The target was a DUF3572 family protein from Sphingomonadales.

Target sequence: MTIPIRESSGPEAKTVALMALSWVLQDEDRAQRLLSLTGLEPDHLRHALGDPAVLASILDFLANHERDLLSASEALDLSPDIIVAARNRLAPPPDEM

Starting minibinder sequence: MTAKEVLEIQKDIGEQIRKVSGESDDETAEIIGMVMGNALKYMKYRMKLSEEETEEIKKEFEKDLEKISEKGKKKFLKEFNA

The two are predicted to dock like this:
Amino acid sequence: MTIPIRESSGPEAKTVALMALSWVLQDEDRAQRLLSLTGLEPDHLRHALGDPAVLASILDFLANHERDLLSASEALDLSPDIIVAARNRLAPPPDEM
Amino acid sequence: MTAKEVLEIQKDIGEQIRKVSGESDDETAEIIGMVMGNALKYMKYRMKLSEEETEEIKKEFEKDLEKISEKGKKKFLKEFNA
């Protein structure tokens, strides 16, 4: 049936997160809100771009701020559902057994 | 966060997208080119970068993209100039 060696038709979750980060950083107010809410510092962020937990935090910021989520969705041409799914793939669900 | 800090992080983002992809040079390079081109274009206007500052950063982004694919460099320039 499905042999998911690689998802060539859909965006990779880490790539979605990195695209979202790029978009967030293009606006000074939005970037400041991201850093304040995530607790990240600029130097740490540069070092942590490969860290799934950091990337999930960026998408979680969008997922919990509907105005920014909708704006990112429009700018990136990705549905809000795709952005939220990427967040979930990078972080464990809160109640997963 | 300064404009310079943001643009250096944008470079790092492009490099990380390449690492995450692990495969297609042209497709990955075009995604990175789009990201970096939009970032520089937007910040040039938002932060009113001088032509000299813009050209310096543009050359750095071009060098990074050339290492991946000429198509990425072309995508970057297209997005930046759009």

All structures and outcomes described here rest on computed predictions of the interface rather than on measurements.

## Round 1: position 9

The substitution p.Ile9Met was predicted to render the binder neither more nor less potent at binding the target. Ile9, in the binder's first helix, lay against target Leu25 and Arg46. Methionine kept both contacts and also reached target Pro42 and Leu45. A flexible hydrophobic chain apparently suited this patch, although its extra reach brought no advantage. The starting design remained the running best.

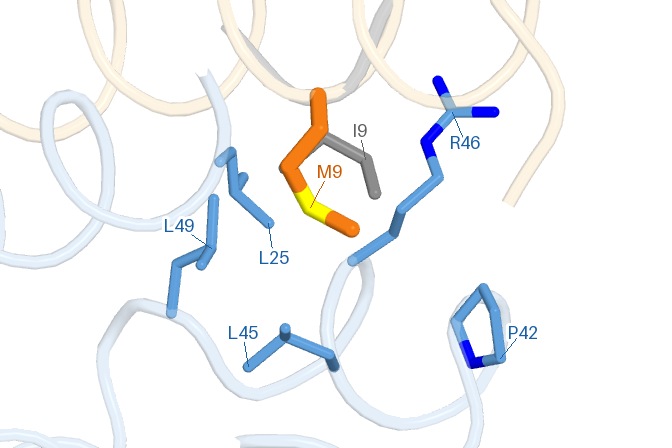
Close-up of p.Ile9Met, with the old side chain in gray, the new one in orange, and target Leu25, Pro42, Leu45, Arg46 and Leu49 in blue. These views use one predicted model apiece and draw its polar contacts as dashes; the text counts only contacts that most of the models share.

## Round 2: position 35

With p.Val35Ser in place, predicted binding was weaker than for the running best. Val35, in the binder's second helix, only grazed target Met19 and Ser22, whereas serine formed a hydrogen bond to that Ser22. The bond may not have repaid the cost of removing water from a hydroxyl group and losing nonpolar surface near the target methionine. Valine was retained.

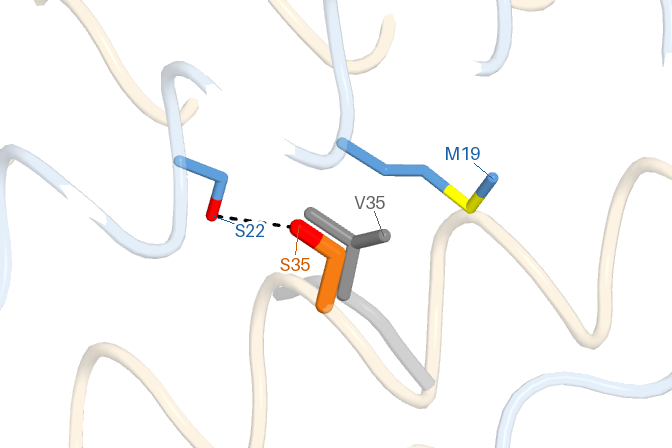
Close-up of p.Val35Ser with target Met19 and Ser22.

## Round 3: position 46

The p.Arg46His variant was expected to bind on par with the running best. Binder Arg46, in the second helix, formed a salt bridge with target Asp27. Histidine gave this up and made only glancing contact with target Gln26, suggesting that the bridge offered little net benefit. The substitution was not carried forward.

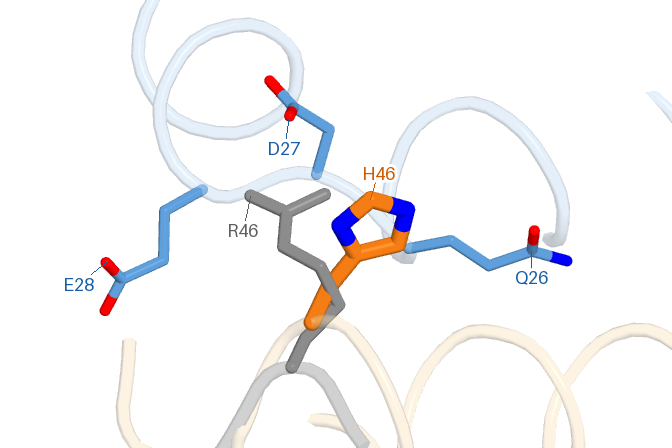
Close-up of p.Arg46His with target Gln26, Asp27 and Glu28.

## Round 4: position 9

The substitution p.Ile9Leu left the binder's predicted potency about unchanged. Leucine preserved the isoleucine's contacts with target Leu25 and Arg46 and added target Leu45 and Leu49, while binder Val6 lost its contact with target Leu25. As with methionine, a hydrophobic side chain of similar size seemed to serve equally well despite its different shape. Ile9 was kept.

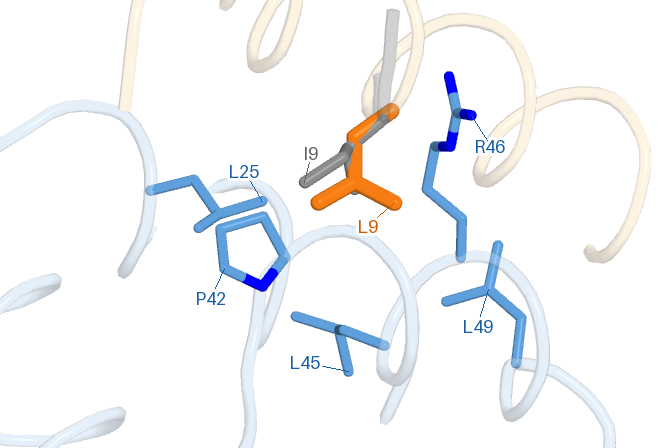
Close-up of p.Ile9Leu with target Leu25, Pro42, Leu45, Arg46 and Leu49.

## Round 5: position 13

With p.Ile13Trp in place, modelled binding was far weaker than for the running best. Ile13, in the binder's first helix, nestled among target Leu18, Leu21, Ser22 and Leu49. The variant adopted a different pose, in which tryptophan lay against target Leu45, Arg46 and Leu49 and hydrogen-bonded to the backbone of the first two. The indole ring was probably too large for the original site, and the substitution was dropped.

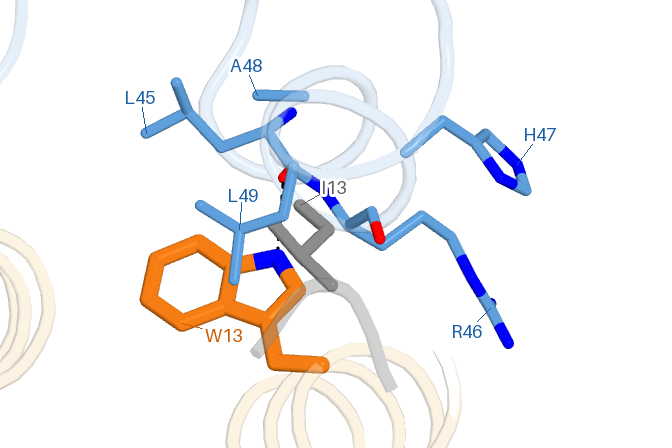
Close-up of p.Ile13Trp with target Leu45, Arg46 and Leu49, the old binder laid onto the new pose.

## Round 6: positions 9 and 42

The variant combining p.Ile9Gly and p.Tyr42Gln was predicted to bind far more weakly than the running best. The pose changed, and glycine made no stable contact in place of those with target Leu25 and Arg46. In the binder's second helix, Tyr42 had rested on target Gln26, while Gln42 met both that residue and target Leu25. Glycine removes hydrophobic packing and tends to destabilize helices, which could explain the decline, but the two effects were not separated. Neither substitution was kept.

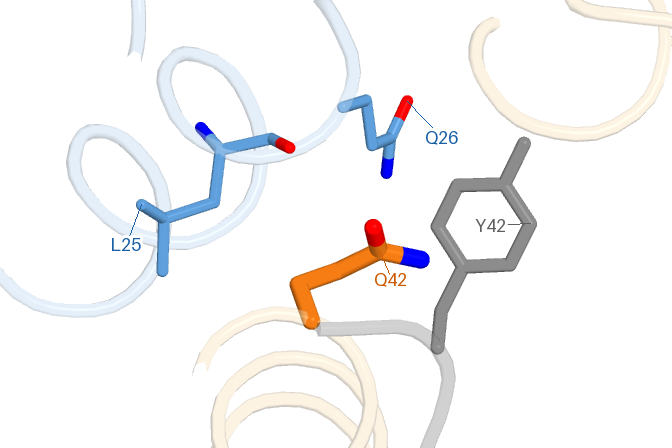
Close-up of p.Tyr42Gln with target Leu25 and Gln26, the old binder superimposed on the new pose.

## Round 7: position 46

The substitution p.Arg46Val was predicted to render the binder more potent. The salt bridge to target Asp27 disappeared, and valine had no persistent target contact. Elsewhere, binder Ile9 gained contact with target Leu45 and binder Ile31 with target Thr15, while binder Val6 lost target Leu25. Histidine had also removed the bridge, without benefit, so the local contacts did not explain the gain; an indirect effect on how the helices sat was possible. This variant became the running best.

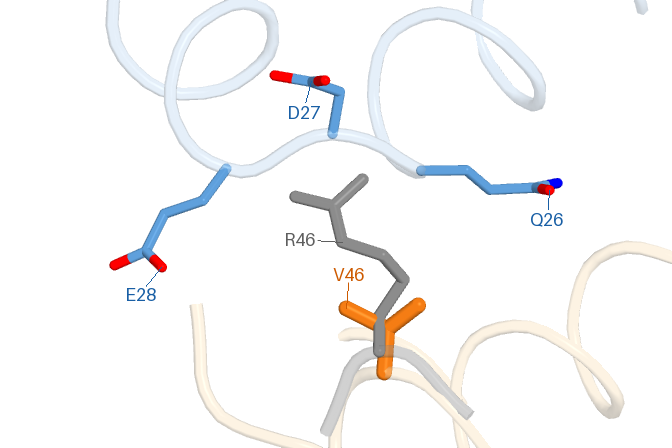
Close-up of p.Arg46Val with target Gln26, Asp27 and Glu28.

## Round 8: position 9

With p.Ile9Asp in place, computed binding was far weaker than for the running best. Binder Ile9 had been seated against target Leu25, Leu45 and Arg46, but aspartate found no lasting partner and the pose changed. Burying a short, charged side chain among leucines was probably too costly, even with a target arginine nearby. The substitution was discarded.

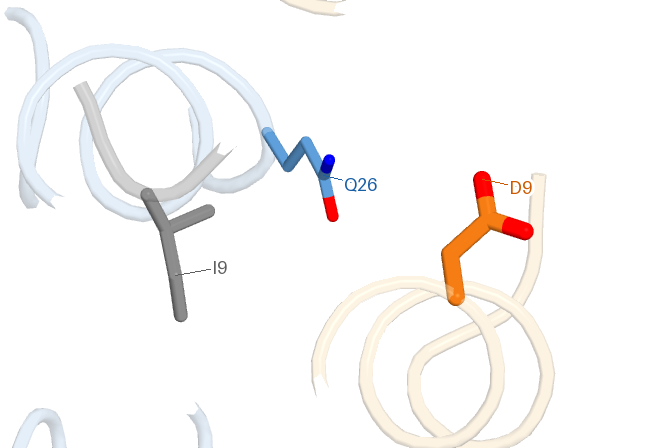
Close-up of p.Ile9Asp with target Gln26, the old binder laid onto the new pose.

## Round 9: positions 5 and 39

The variant carrying p.Glu5Asp and p.Ala39Thr was expected to bind about as strongly as the running best. In the binder's first helix, shortening Glu5 removed its contact with target Pro42. In the second, threonine hydrogen-bonded to target Gln26, which alanine had only brushed. The loss and gain may have cancelled, or both may have been unimportant. Neither substitution was carried forward.

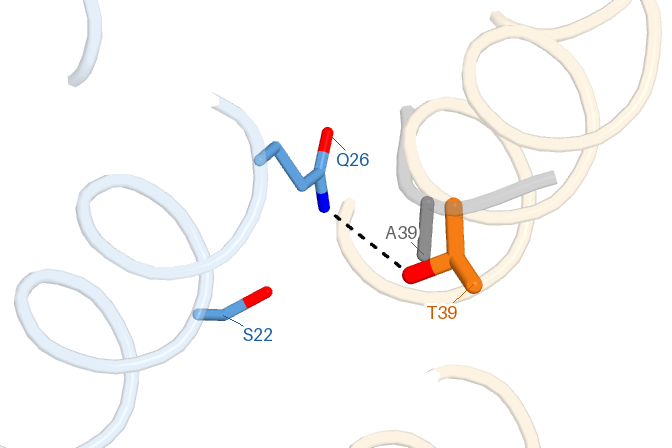
Close-up of p.Ala39Thr with target Ser22 and Gln26.

## Round 10: position 13

The substitution p.Ile13Phe rendered the binder far less potent in the prediction. Isoleucine had fitted among target Leu18, Leu21, Ser22 and Leu49, but the variant could not be placed reliably, so its contacts were unknown. Together with the tryptophan result, this suggested that the site could not accommodate a bulky aromatic ring, however hydrophobic. Binder Ile13 was retained.

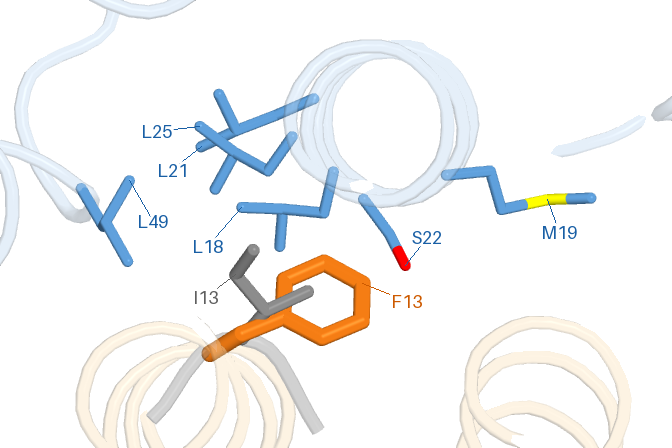
Close-up of p.Ile13Phe with target residues including Leu18, Leu21, Ser22 and Leu49.

## Round 11: positions 9 and 17

With p.Ile9Trp and p.Ile17Leu in place, predicted binding was far weaker than for the running best. The binder sat differently, with position 9 exchanging target Leu25, Leu45 and Arg46 for Trp23, Gln26 and Leu76. Position 17, also in the first helix, moved from target Thr15 and Leu18 to Leu25. Crowding by tryptophan was a plausible cause, although the leucine could also have contributed. Both substitutions were dropped.

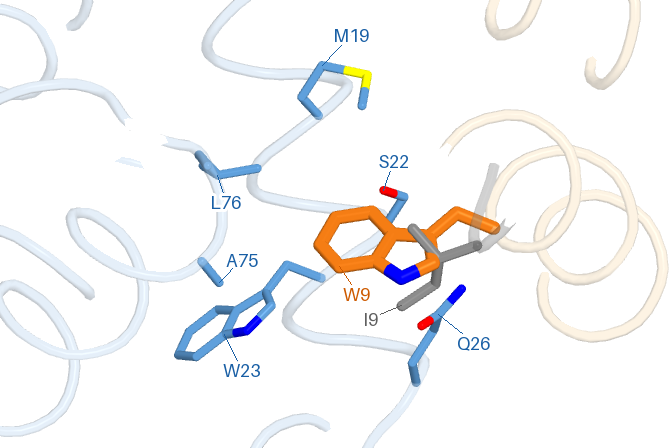
Close-up of p.Ile9Trp with target Trp23, Gln26 and Leu76, the old binder superimposed on the new pose.

## Round 12: positions 8 and 16

The variant with p.Glu8Asp and p.Gln16Glu, both in the first helix, was predicted to bind on par with the running best. Aspartate preserved the packing and salt bridge that binder Glu8 had made with target Arg46. Glutamate at position 16 lay against target Leu18 and Leu49, as glutamine had. Conserving charge at one site and shape at the other apparently sufficed. Neither substitution was adopted.

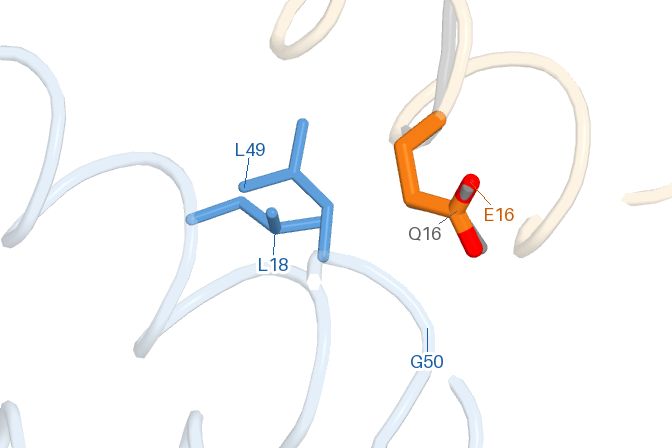
Close-up of p.Gln16Glu with target Leu18, Leu49 and Gly50.

## Round 13: position 8

On its own, p.Glu8Asp made the binder neither more nor less potent in the prediction. The shorter acid again lay against target Arg46 and maintained the salt bridge, perhaps because the flexible arginine could adjust to either length. This also argued against large opposing effects in the previous round. Binder Glu8 was kept.

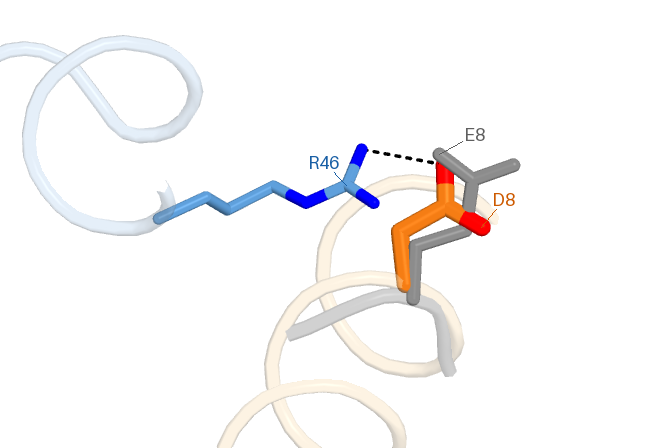
Close-up of p.Glu8Asp with target Arg46.

## Round 14: position 20

With p.Val20Trp in place, modelled binding was far weaker than for the running best. Val20, in the binder's first helix, rested on target Glu12 and Lys14. Tryptophan kept the latter and reached target Leu18, Gly50 and Leu55. Binder Met1 gained target Leu25, and binder Ile9 exchanged target Leu45 for Pro42. The added contacts did not account for the decline, though the large ring may have disturbed the seating of the helix. Valine was retained.

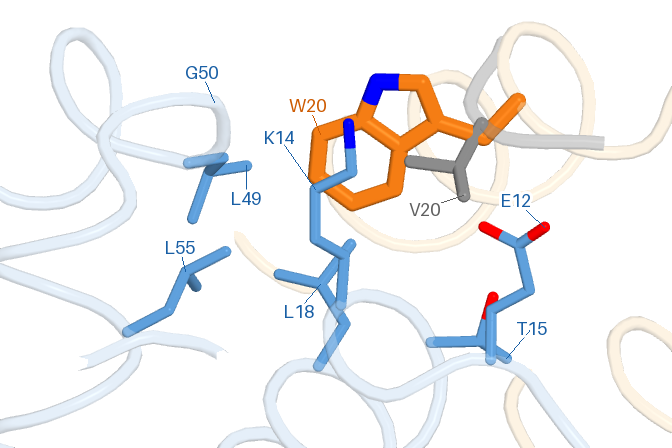
Close-up of p.Val20Trp with target residues including Glu12, Lys14, Leu18, Gly50 and Leu55.

## Round 15: position 20

The p.Val20Ile variant was expected to match the running best in binding. Isoleucine touched the same target residues as valine, Glu12 and Lys14. The position therefore appeared to tolerate a small enlargement of a branched aliphatic side chain without profiting from it. The running best was unchanged.

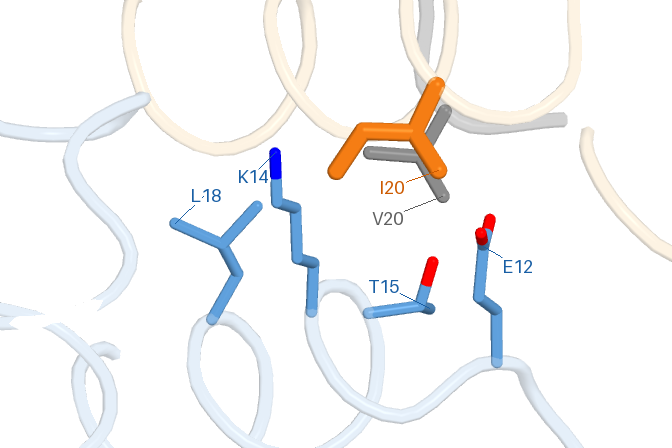
Close-up of p.Val20Ile with target Glu12, Lys14, Thr15 and Leu18.

## Round 16: position 38

The substitution p.Asn38Arg was predicted to make the binder more potent. Asn38, in the binder's second helix, made only marginal contact with target Gln26, whereas arginine hydrogen-bonded to the backbone of target Ala75. Its length probably brought a hydrogen-bond donor to a carbonyl beyond the reach of asparagine, extending the interface. The substitution joined p.Arg46Val in the running best.

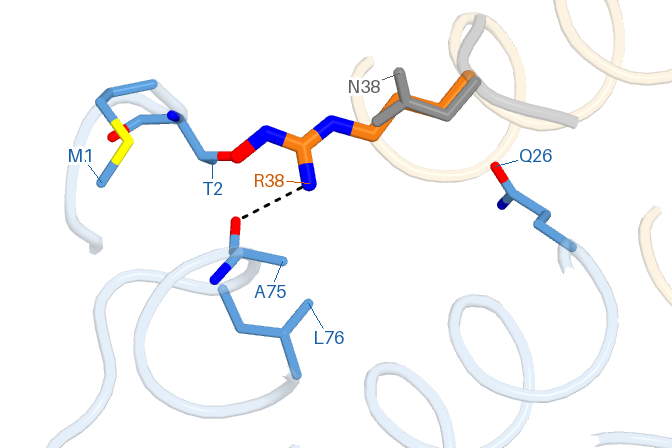
Close-up of p.Asn38Arg with target residues including Gln26, Ala75 and Leu76.

## Round 17: positions 12 and 35

With p.Asp12Ala and p.Val35Leu in place, predicted binding was stronger than for the running best. Asp12, in the binder's first helix, had formed a salt bridge with target Arg46, while alanine only skimmed that residue and target Leu49. At position 35, leucine kept valine's contact with target Ser22 and added packing against target Met19. Binder Met1 gained target Leu25, whereas binder Glu8 and Ile31 ceased to pack against target Arg46 and Thr15, respectively.

Better nonpolar coverage of target Met19 would be consistent with the earlier decline with serine, but alanine might also have helped by favoring a helical backbone. Neither substitution was tested alone, so neither could be credited. Both entered the running best.

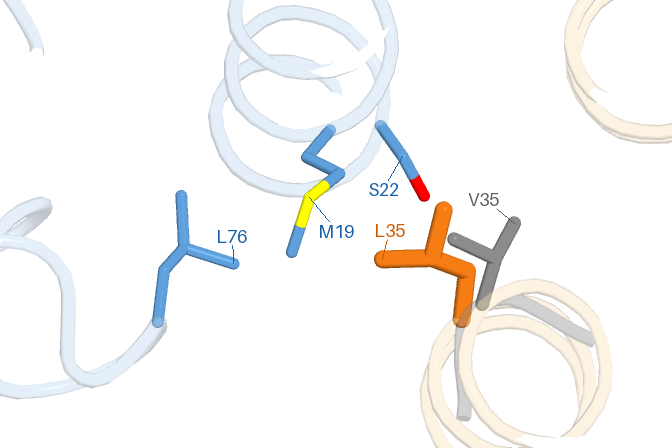
Close-up of p.Val35Leu with target Met19, Ser22 and Leu76.

## Round 18: position 5

The p.Glu5Gln variant was expected to bind on par with the running best. Glutamine rested on target Pro42 just as glutamate had, suggesting that this first-helix contact did not depend on negative charge. The substitution was not carried forward.

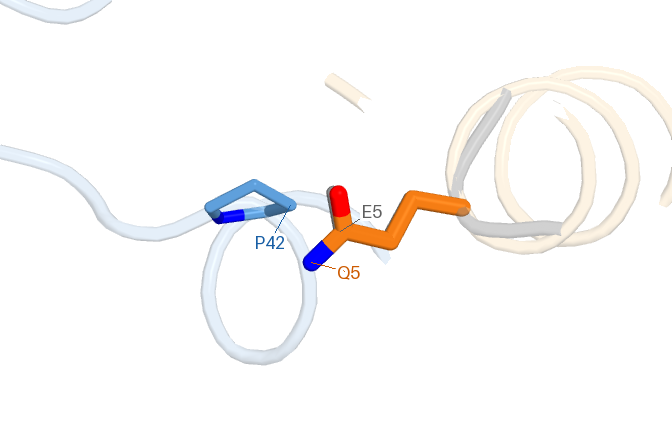
Close-up of p.Glu5Gln with target Pro42.

## Resulting design and target preferences

The overall best design carried p.Asp12Ala, p.Val35Leu, p.Asn38Arg and p.Arg46Val. It was predicted to bind far more strongly than the starting design, and its interface was modelled with confidence.

Final sequence: MTAKEVLEIQKAIGEQIRKVSGESDDETAEIIGMLMGRALKYMKYVMKLSEEETEEIKKEFEKDLEKISEKGKKKFLKEFNA

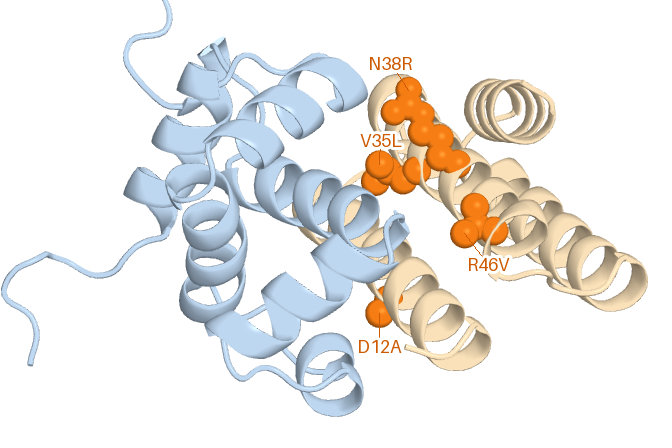
The whole final complex, with the target in pale blue, the binder in pale orange and the side chains that differ from the start as orange spheres.

The predictions favored a first helix presenting aliphatic side chains to the target's leucine-rich surface. Binder position 9 accepted isoleucine, leucine or methionine beside target Leu25. Position 13 favored isoleucine among target Leu18, Leu21 and Leu49, and position 20 accepted valine or isoleucine. Binder Gln16 and Ile17 also covered target Leu18, and binder Gln10, which was never varied, hydrogen-bonded to target Ser22.

On the second helix, the predictions favored arginine at position 38, reaching the backbone of target Ala75, and valine at position 46. Position 35 suited a nonpolar residue beside target Met19, with leucine faring best in combination with binder Ala12. Binder Tyr42 remained against target Gln26, and the salt bridges from binder positions 12 and 46 were dispensable. The predictions disfavored aromatic rings at position 13, tryptophan at 20, aspartate at 9 and serine at 35. Glycine and tryptophan at position 9 also appeared best avoided, although each was examined only alongside another substitution.